User: The target is a predicted transcriptional regulator from Halomicrobium zhouii.

Target sequence: MGMDRLADQVEKERRDVAIFRAVIEHGPIDIASLAAETDLPEHKVRQSVRMLENDGVVEPSQQGTVPPADVEDQVAAINEGVDHLVDRVEELRSVFSEDVQD

Starting nanobody, numbered sequentially: QVQLQESGGGLVQPGGSLRLSCAASGSTISTNMVGWYRQAPGKQREPVAISNVEDSTNYAEPVKGRFTISRDNAQNKVYLQMNSLKPEDTAVYYCWLLRISTLRISWGQGTQVTVSS

In silico complex, binder last:
Amino acid sequence: MGMDRLADQVEKERRDVAIFRAVIEHGPIDIASLAAETDLPEHKVRQSVRMLENDGVVEPSQQGTVPPADVEDQVAAINEGVDHLVDRVEELRSVFSEDVQD
Amino acid sequence: QVQLQESGGGLVQPGGSLRLSCAASGSTISTNMVGWYRQAPGKQREPVAISNVEDSTNYAEPVKGRFTISRDNAQNKVYLQMNSLKPEDTAVYYCWLLRISTLRISWGQGTQVTVSS
């Protein structure tokens, strides 16, 4: 079963959300400051920032990483994605649960 | 419960100015991100401006150089100064507050801005 791969993906998303939160709170913010703020290694932060930039979730600037002007849409998309993952995991769990008849 | 109330909309000629105000209650703006978006009839909503906790701002391309977001943390208010208004700026304008700790957003009721010659 791919449970270890799913757990790895959830951990990646936790890091991405932590970095995004730091950008929306403290941006413009550089990689070193993000790493200090999130208590993550700089190489993990750089990797996450690159991916978030590619997805349009954060923006580069001369002074560091900033929230995009459409950050409200990005937050809505993140919350929808999290809700979807929760639903998928709950569906998987229910396959192995015993039914309880009232 | 966070409540947001916009005001300051109205009818203005092209090239004119308006200042929108948004009064927040139930949460402080000083620890949260705030912003504005707009929606014209029959169009998708679009971003306008954001201000983070540390007063850094970002703007959508159509409004850069013409609009300025600001906040008054002491009065718990957010403002949008709109200069050099164009007919394309006609929309309902909504303020919003993002609670950074939860990544949850509260929206206002909206205020109509109409720019016509």

Advisor: All structures and outcomes here are computed, and none has been tested experimentally.

User: The first trial makes Val53→Ile/Leu103→Val/Arg104→His in the nanobody. Val53 rests against target Glu25, Leu103's backbone hydrogen-bonds to target Asn79, and Arg104 grazes Asn79. What happens?

Advisor: It scores far below the starting design. No reliable pose emerges, so the contacts cannot explain why.

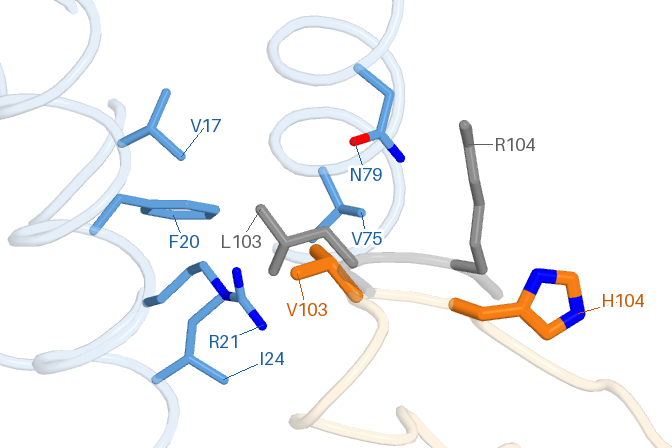
Leu103→Val/Arg104→His near target Phe20 and Asn79, with old side chains gray, new ones orange and target residues blue. Throughout, dashed lines are the polar contacts of just the one model drawn; some don't hold up in repeat predictions, and the text doesn't count them.

User: What about Asn52→Ser/Leu103→Ser/Ile105→Val? Besides Leu103's bond, Asn52 bonds to target Gly27's backbone, and Ile105 contacts target Glu72 and Val75.

Advisor: It underperforms badly in silico, with no dependable placement. All three side chains shrink, perhaps leaving gaps.

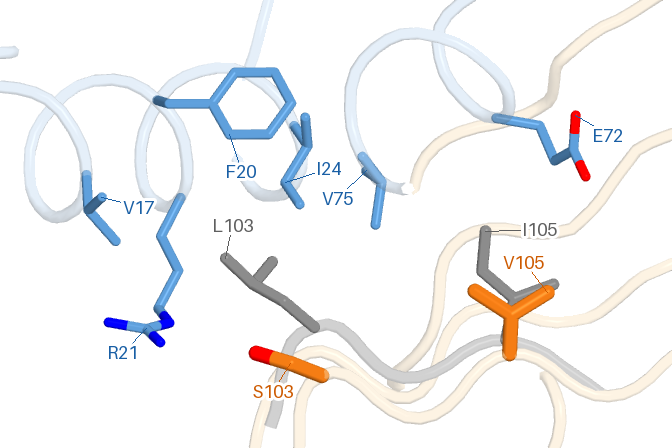
Leu103→Ser/Ile105→Val on the earlier pose, near target Phe20, Glu72 and Val75.

User: And Ile50→Pro/Leu103→Ile? Ile50 lies against target Pro67, Ala69 and Val71, while Leu103 bonds to Asn79.

Advisor: Predicted binding is much worse, and the pose is uncertain. Proline lacks a backbone NH and may disturb the strand at 50.

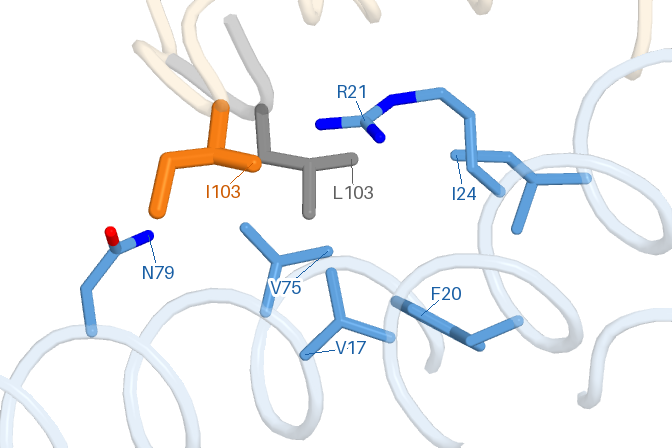
Leu103→Ile on the earlier pose, near target Phe20 and Val75.

User: Next is Asn58→Tyr/Ile100→Phe/Ile105→Leu. Asn58 bonds to target Glu59 and Pro67's backbone, Ile100 meets target Arg21, Ile24 and Glu25, and Ile105 meets Glu72 and Val75.

Advisor: This falls far behind in the prediction, without a convincing complex. The two new rings might crowd the interface.

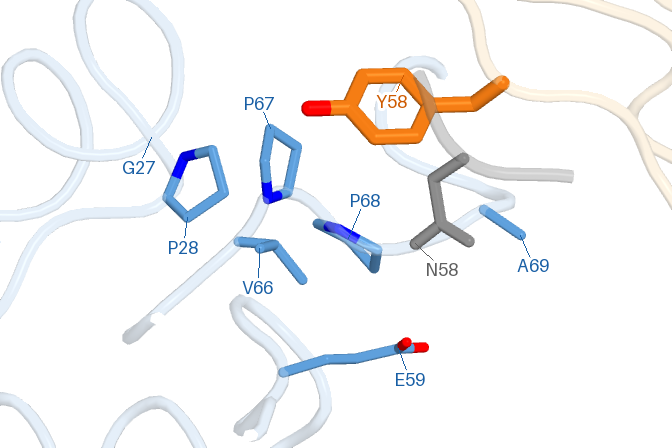
Asn58→Tyr near target Glu59, Pro67 and Ala69.

User: Does Val53→Ile/Asn58→Gly help? Val53 touches target Glu25, and Asn58 touches target Ala69 alongside its hydrogen bonds.

Advisor: It is predicted to impair binding severely, and the nanobody finds no clear position. Glycine may loosen the backbone, though neither substitution is tested alone.

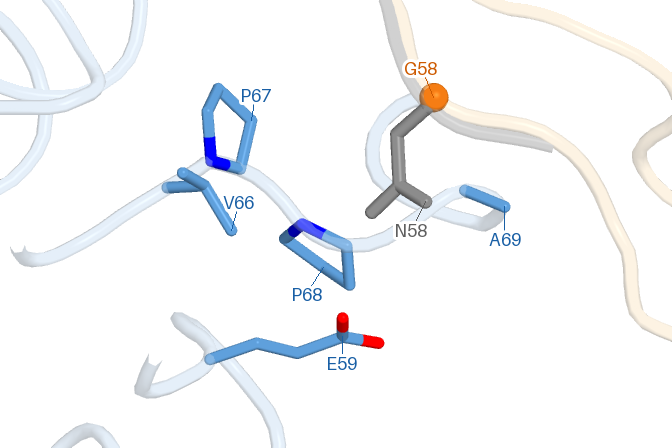
Asn58→Gly on the earlier pose, near target Glu59 and Pro67.

User: How does Leu103→Phe/Ile105→Ser fare? Leu103 has its backbone bond to target Asn79, and Ile105 sits against target Glu72 and Val75.

Advisor: It outperforms the start in silico and becomes the working design. Phe103 keeps that bond and spreads over target Val17, Phe20, Arg21, Ile24, Val75 and Ile78. Ser105 hydrogen-bonds to Glu72, although nanobody Arg45 and Trp107 lose their bonds to it. Covering a largely hydrophobic patch and offering the carboxylate a hydroxyl could both help.

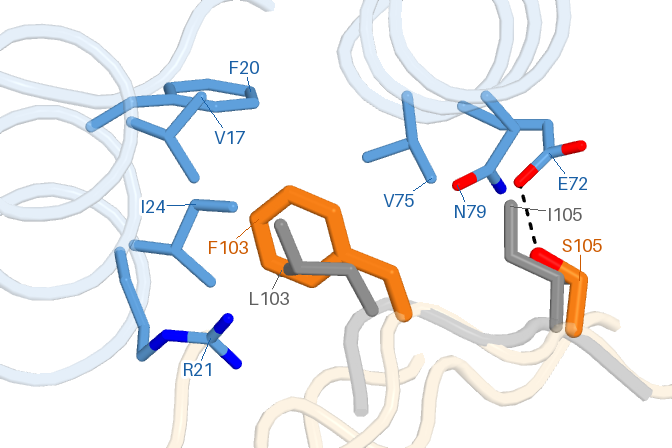
Leu103→Phe/Ile105→Ser near target Phe20, Ile24, Glu72 and Val75.

User: Now Val53→Pro/Asn58→Thr. Here Val53 only brushes target Glu25, while Asn58 bonds to target Glu59 and Pro67.

Advisor: The pair scores above the working design and is carried forward. Pro53 settles against Glu25, while Thr58 keeps only a contact with target Ala69. Proline may stiffen CDR2 enough to offset the lost bonds.

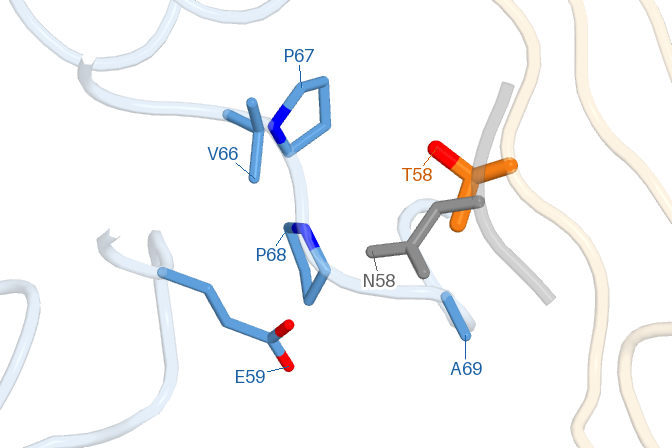
Asn58→Thr near target Glu59, Pro67 and Ala69.

User: What of Ser56→Ala/Ile100→Arg/Phe103→Glu? Ser56 skims target Gly27 and Pro28, Ile100 contacts target Arg21, Ile24 and Glu25, and Phe103 covers the hydrophobic patch.

Advisor: It comes out far behind in the prediction, with no trustworthy pose. Putting charges where nonpolar side chains were packed is probably costly.

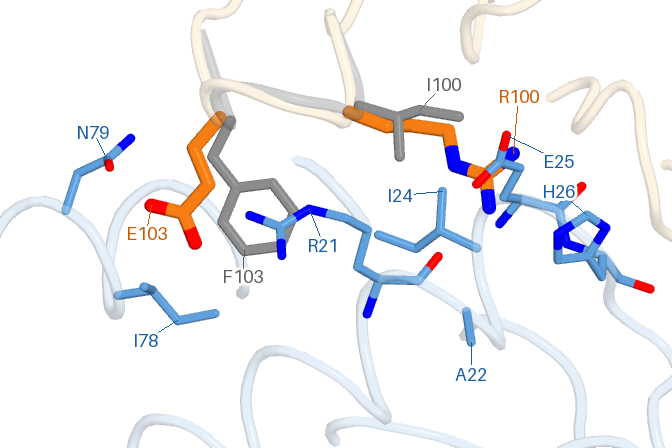
Ile100→Arg/Phe103→Glu on the earlier pose, near target Arg21, Ile24 and Glu25.

User: And Ser56→Trp/Thr58→Asn? Ser56 hardly reaches the target, and Thr58 touches its Ala69.

Advisor: This is predicted to improve binding, so the working design takes both. Trp56 lies across target Pro28, Val66 and Pro67, and Asn58 regains its bonds to Glu59 and Pro67. Aromatic rings pack well against prolines, which plausibly contributes.

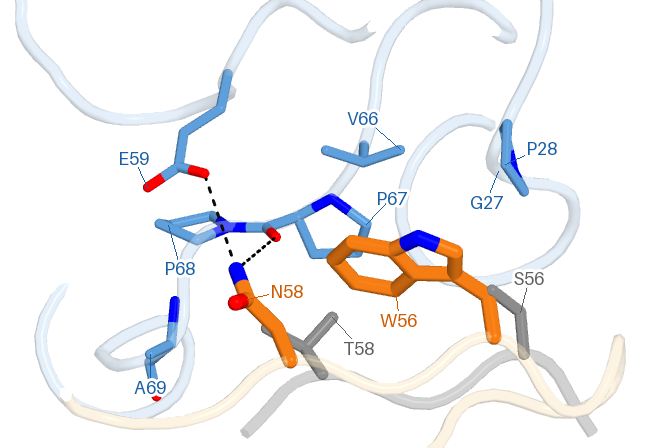
Ser56→Trp/Thr58→Asn near target Pro28, Glu59, Val66 and Pro67.

User: Next comes Asn52→Thr/Leu98→Thr. Asn52 now bonds to the backbones of target Ile24 and Gly27, and Leu98 contacts target Ile24 and Val75.

Advisor: It scores far below the working design and yields no credible complex. Threonine may be too short for those bonds and too polar to replace leucine.

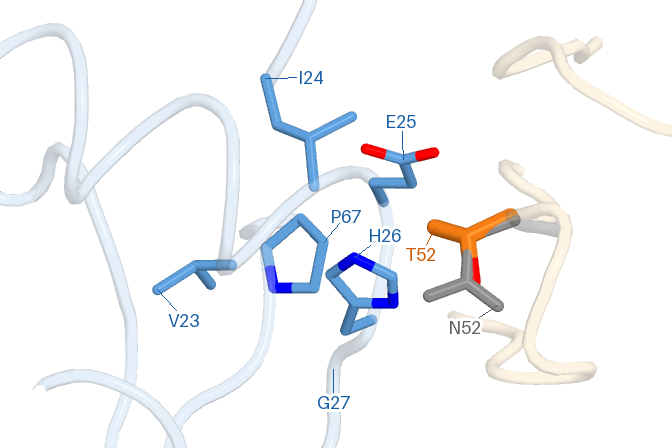
Asn52→Thr on the earlier pose, near target Ile24 and Gly27.

User: What about Trp56→Ile/Ser105→Arg? Trp56 covers target Pro28, Val66 and Pro67, and Ser105 bonds to target Glu72.

Advisor: The variant is predicted to bind worse. Arg105 forms a salt bridge with Glu72, but Ile56 retains only Pro28, and nanobody Trp96 loses its bond to Glu72. The bridge apparently cannot repay those losses.

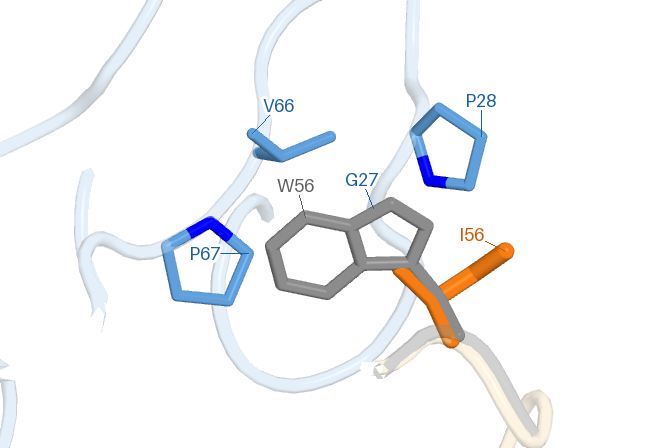
Trp56→Ile near target Pro28, Val66 and Pro67.

User: Consider Asn52→Ile/Ser101→Trp/Phe103→Gln. Asn52 holds the target backbone, Ser101 grazes target Arg21, and Phe103 covers the patch around target Phe20.

Advisor: It underperforms heavily in silico, and its placement is unresolved. Isoleucine cannot make asparagine's side-chain bonds, and glutamine probably suits the patch poorly.

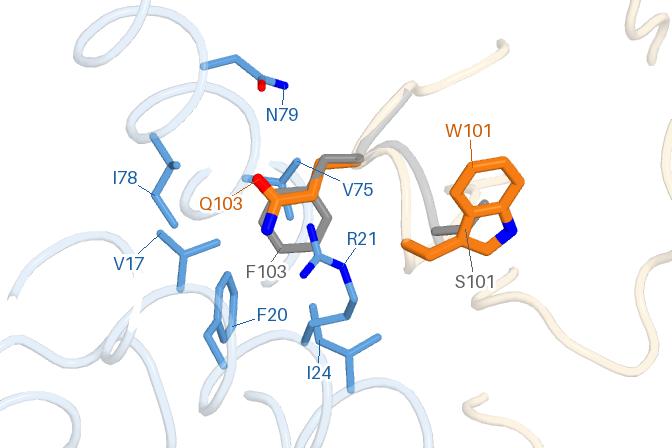
Ser101→Trp/Phe103→Gln on the earlier pose, near target Phe20 and Arg21.

User: And Asn52→Tyr/Pro53→Ser? Asn52 bonds to target Ile24 and Gly27, with Pro53 against target Glu25.

Advisor: Predicted binding is far worse. Tyr52 instead reaches target Pro67, Val71 and Pro68's backbone, while Ser53 has no lasting contact. CDR2 seems to lose its hold on the target's Ile24 to Gly27 stretch.

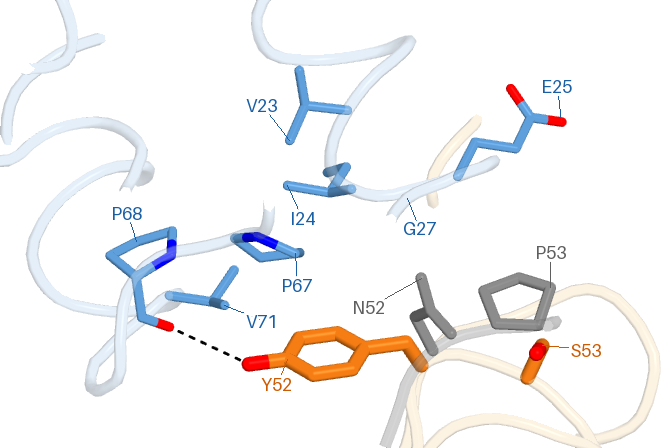
Asn52→Tyr/Pro53→Ser near target Ile24, Glu25, Gly27 and Pro67.

User: How about Ile100→Leu/Ser105→Asp? Ile100 contacts target Arg21, Ile24 and Glu25, and Ser105 bonds to target Glu72.

Advisor: It lands far behind in the prediction, lacking a reliable pose. Aspartate would likely repel Glu72, and leucine's different branching may also matter.

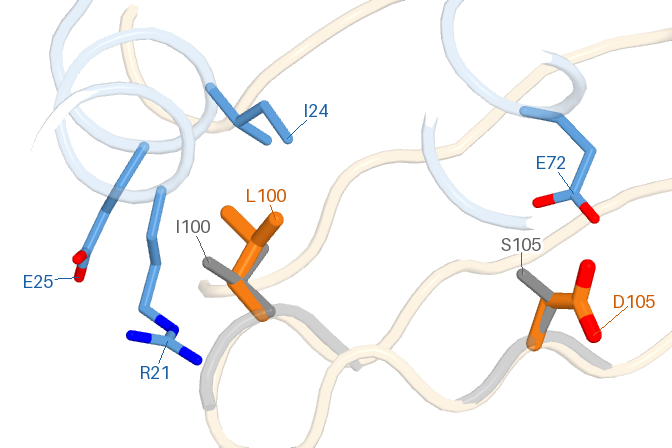
Ile100→Leu/Ser105→Asp on the earlier pose, near target Ile24 and Glu72.

User: What does Pro53→Leu/Trp56→Tyr do? Pro53 touches target Glu25, and Trp56 spans target Pro28, Val66 and Pro67.

Advisor: It scores about level with the working design, which stays. Both new residues keep those contacts, suggesting that another aromatic serves at 56 and proline is not essential at 53.

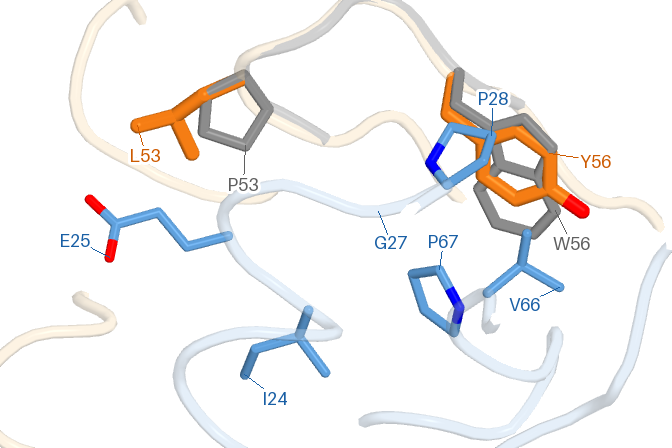
Pro53→Leu/Trp56→Tyr near target Glu25, Pro28 and Pro67.

User: And Ser101→Asp/Phe103→Tyr? Ser101 brushes target Arg21, and Phe103 occupies the hydrophobic patch.

Advisor: This is predicted to impair binding. Asp101 forms no salt bridge with Arg21, and Tyr103 loses target Ile24 and Ile78. The added hydroxyl may be unwelcome on that nonpolar surface.

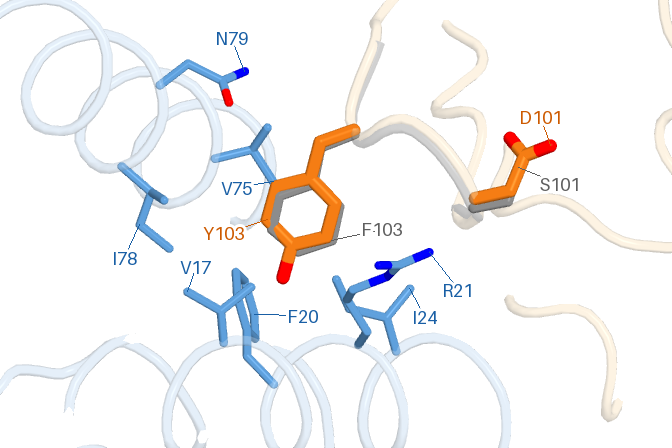
Ser101→Asp/Phe103→Tyr near target Arg21, Ile24 and Ile78.

User: What about Ile50→Leu/Trp96→Tyr/Phe103→Ile? Ile50 contacts target Pro67, Ala69 and Val71, Trp96 contacts Val71 and bonds to Glu72, and Phe103 covers the patch.

Advisor: It comes out ahead in the prediction and becomes the working design. Leu50 touches Val71, Tyr96 touches Glu72, and Ile103 keeps Phe20, Arg21, Val75 and the Asn79 bond. Each touches less than before, so their contacts do not explain the gain. New hydrogen bonds from nanobody Tyr37 to target Asp70 and Glu72, and from nanobody Glu54 to target His26, may contribute. Ile103's earlier poor showing may therefore reflect Pro50 or the different background.

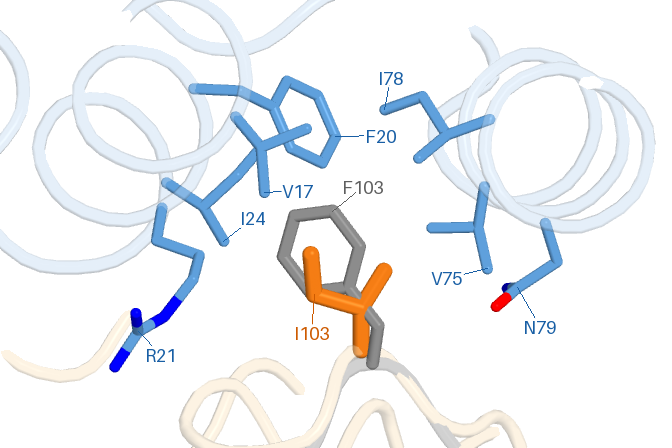
Phe103→Ile near target Phe20, Arg21 and Val75.

User: Which design is best overall?

Advisor: This one, which scores far above the start with a confidently predicted interface. It carries Ile50→Leu/Val53→Pro/Ser56→Trp/Trp96→Tyr/Leu103→Ile/Ile105→Ser.

Final sequence: QVQLQESGGGLVQPGGSLRLSCAASGSTISTNMVGWYRQAPGKQREPVALSNPEDWTNYAEPVKGRFTISRDNAQNKVYLQMNSLKPEDTAVYYCYLLRISTIRSSWGQGTQVTVSS

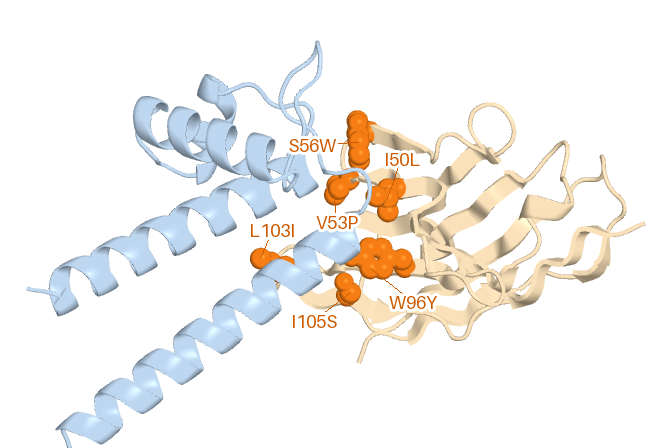
The final complex, with the target pale blue, the nanobody pale orange and side chains differing from the start as orange spheres.

User: What does this target want from a binder?

Advisor: Substitutions always came in groups, so preferences at single positions are inferences. In CDR3, the predictions favor hydrophobic side chains against the target's helices: Leu98 on Val75, Ile100 by Arg21, Ile24 and Glu25, and Ile or Phe at 103 by Phe20. Target Glu72 suits a hydroxyl at nanobody position 105, with Tyr37 and Tyr96 alongside.

In CDR2, they favor Asn52 bonding to the target backbone, Pro or Leu at 53 against Glu25, Glu54 bonding to His26, and an aromatic at 56 over Pro28, Val66 and Pro67. Position 50 suits Leu or Ile near target Val71, and 58 tolerates Asn or Thr.

They disfavor designs that replace Asn52 or Ile100, put proline at 50, bring polar or charged groups to 103, or set an acidic side chain at 105 facing target Glu72.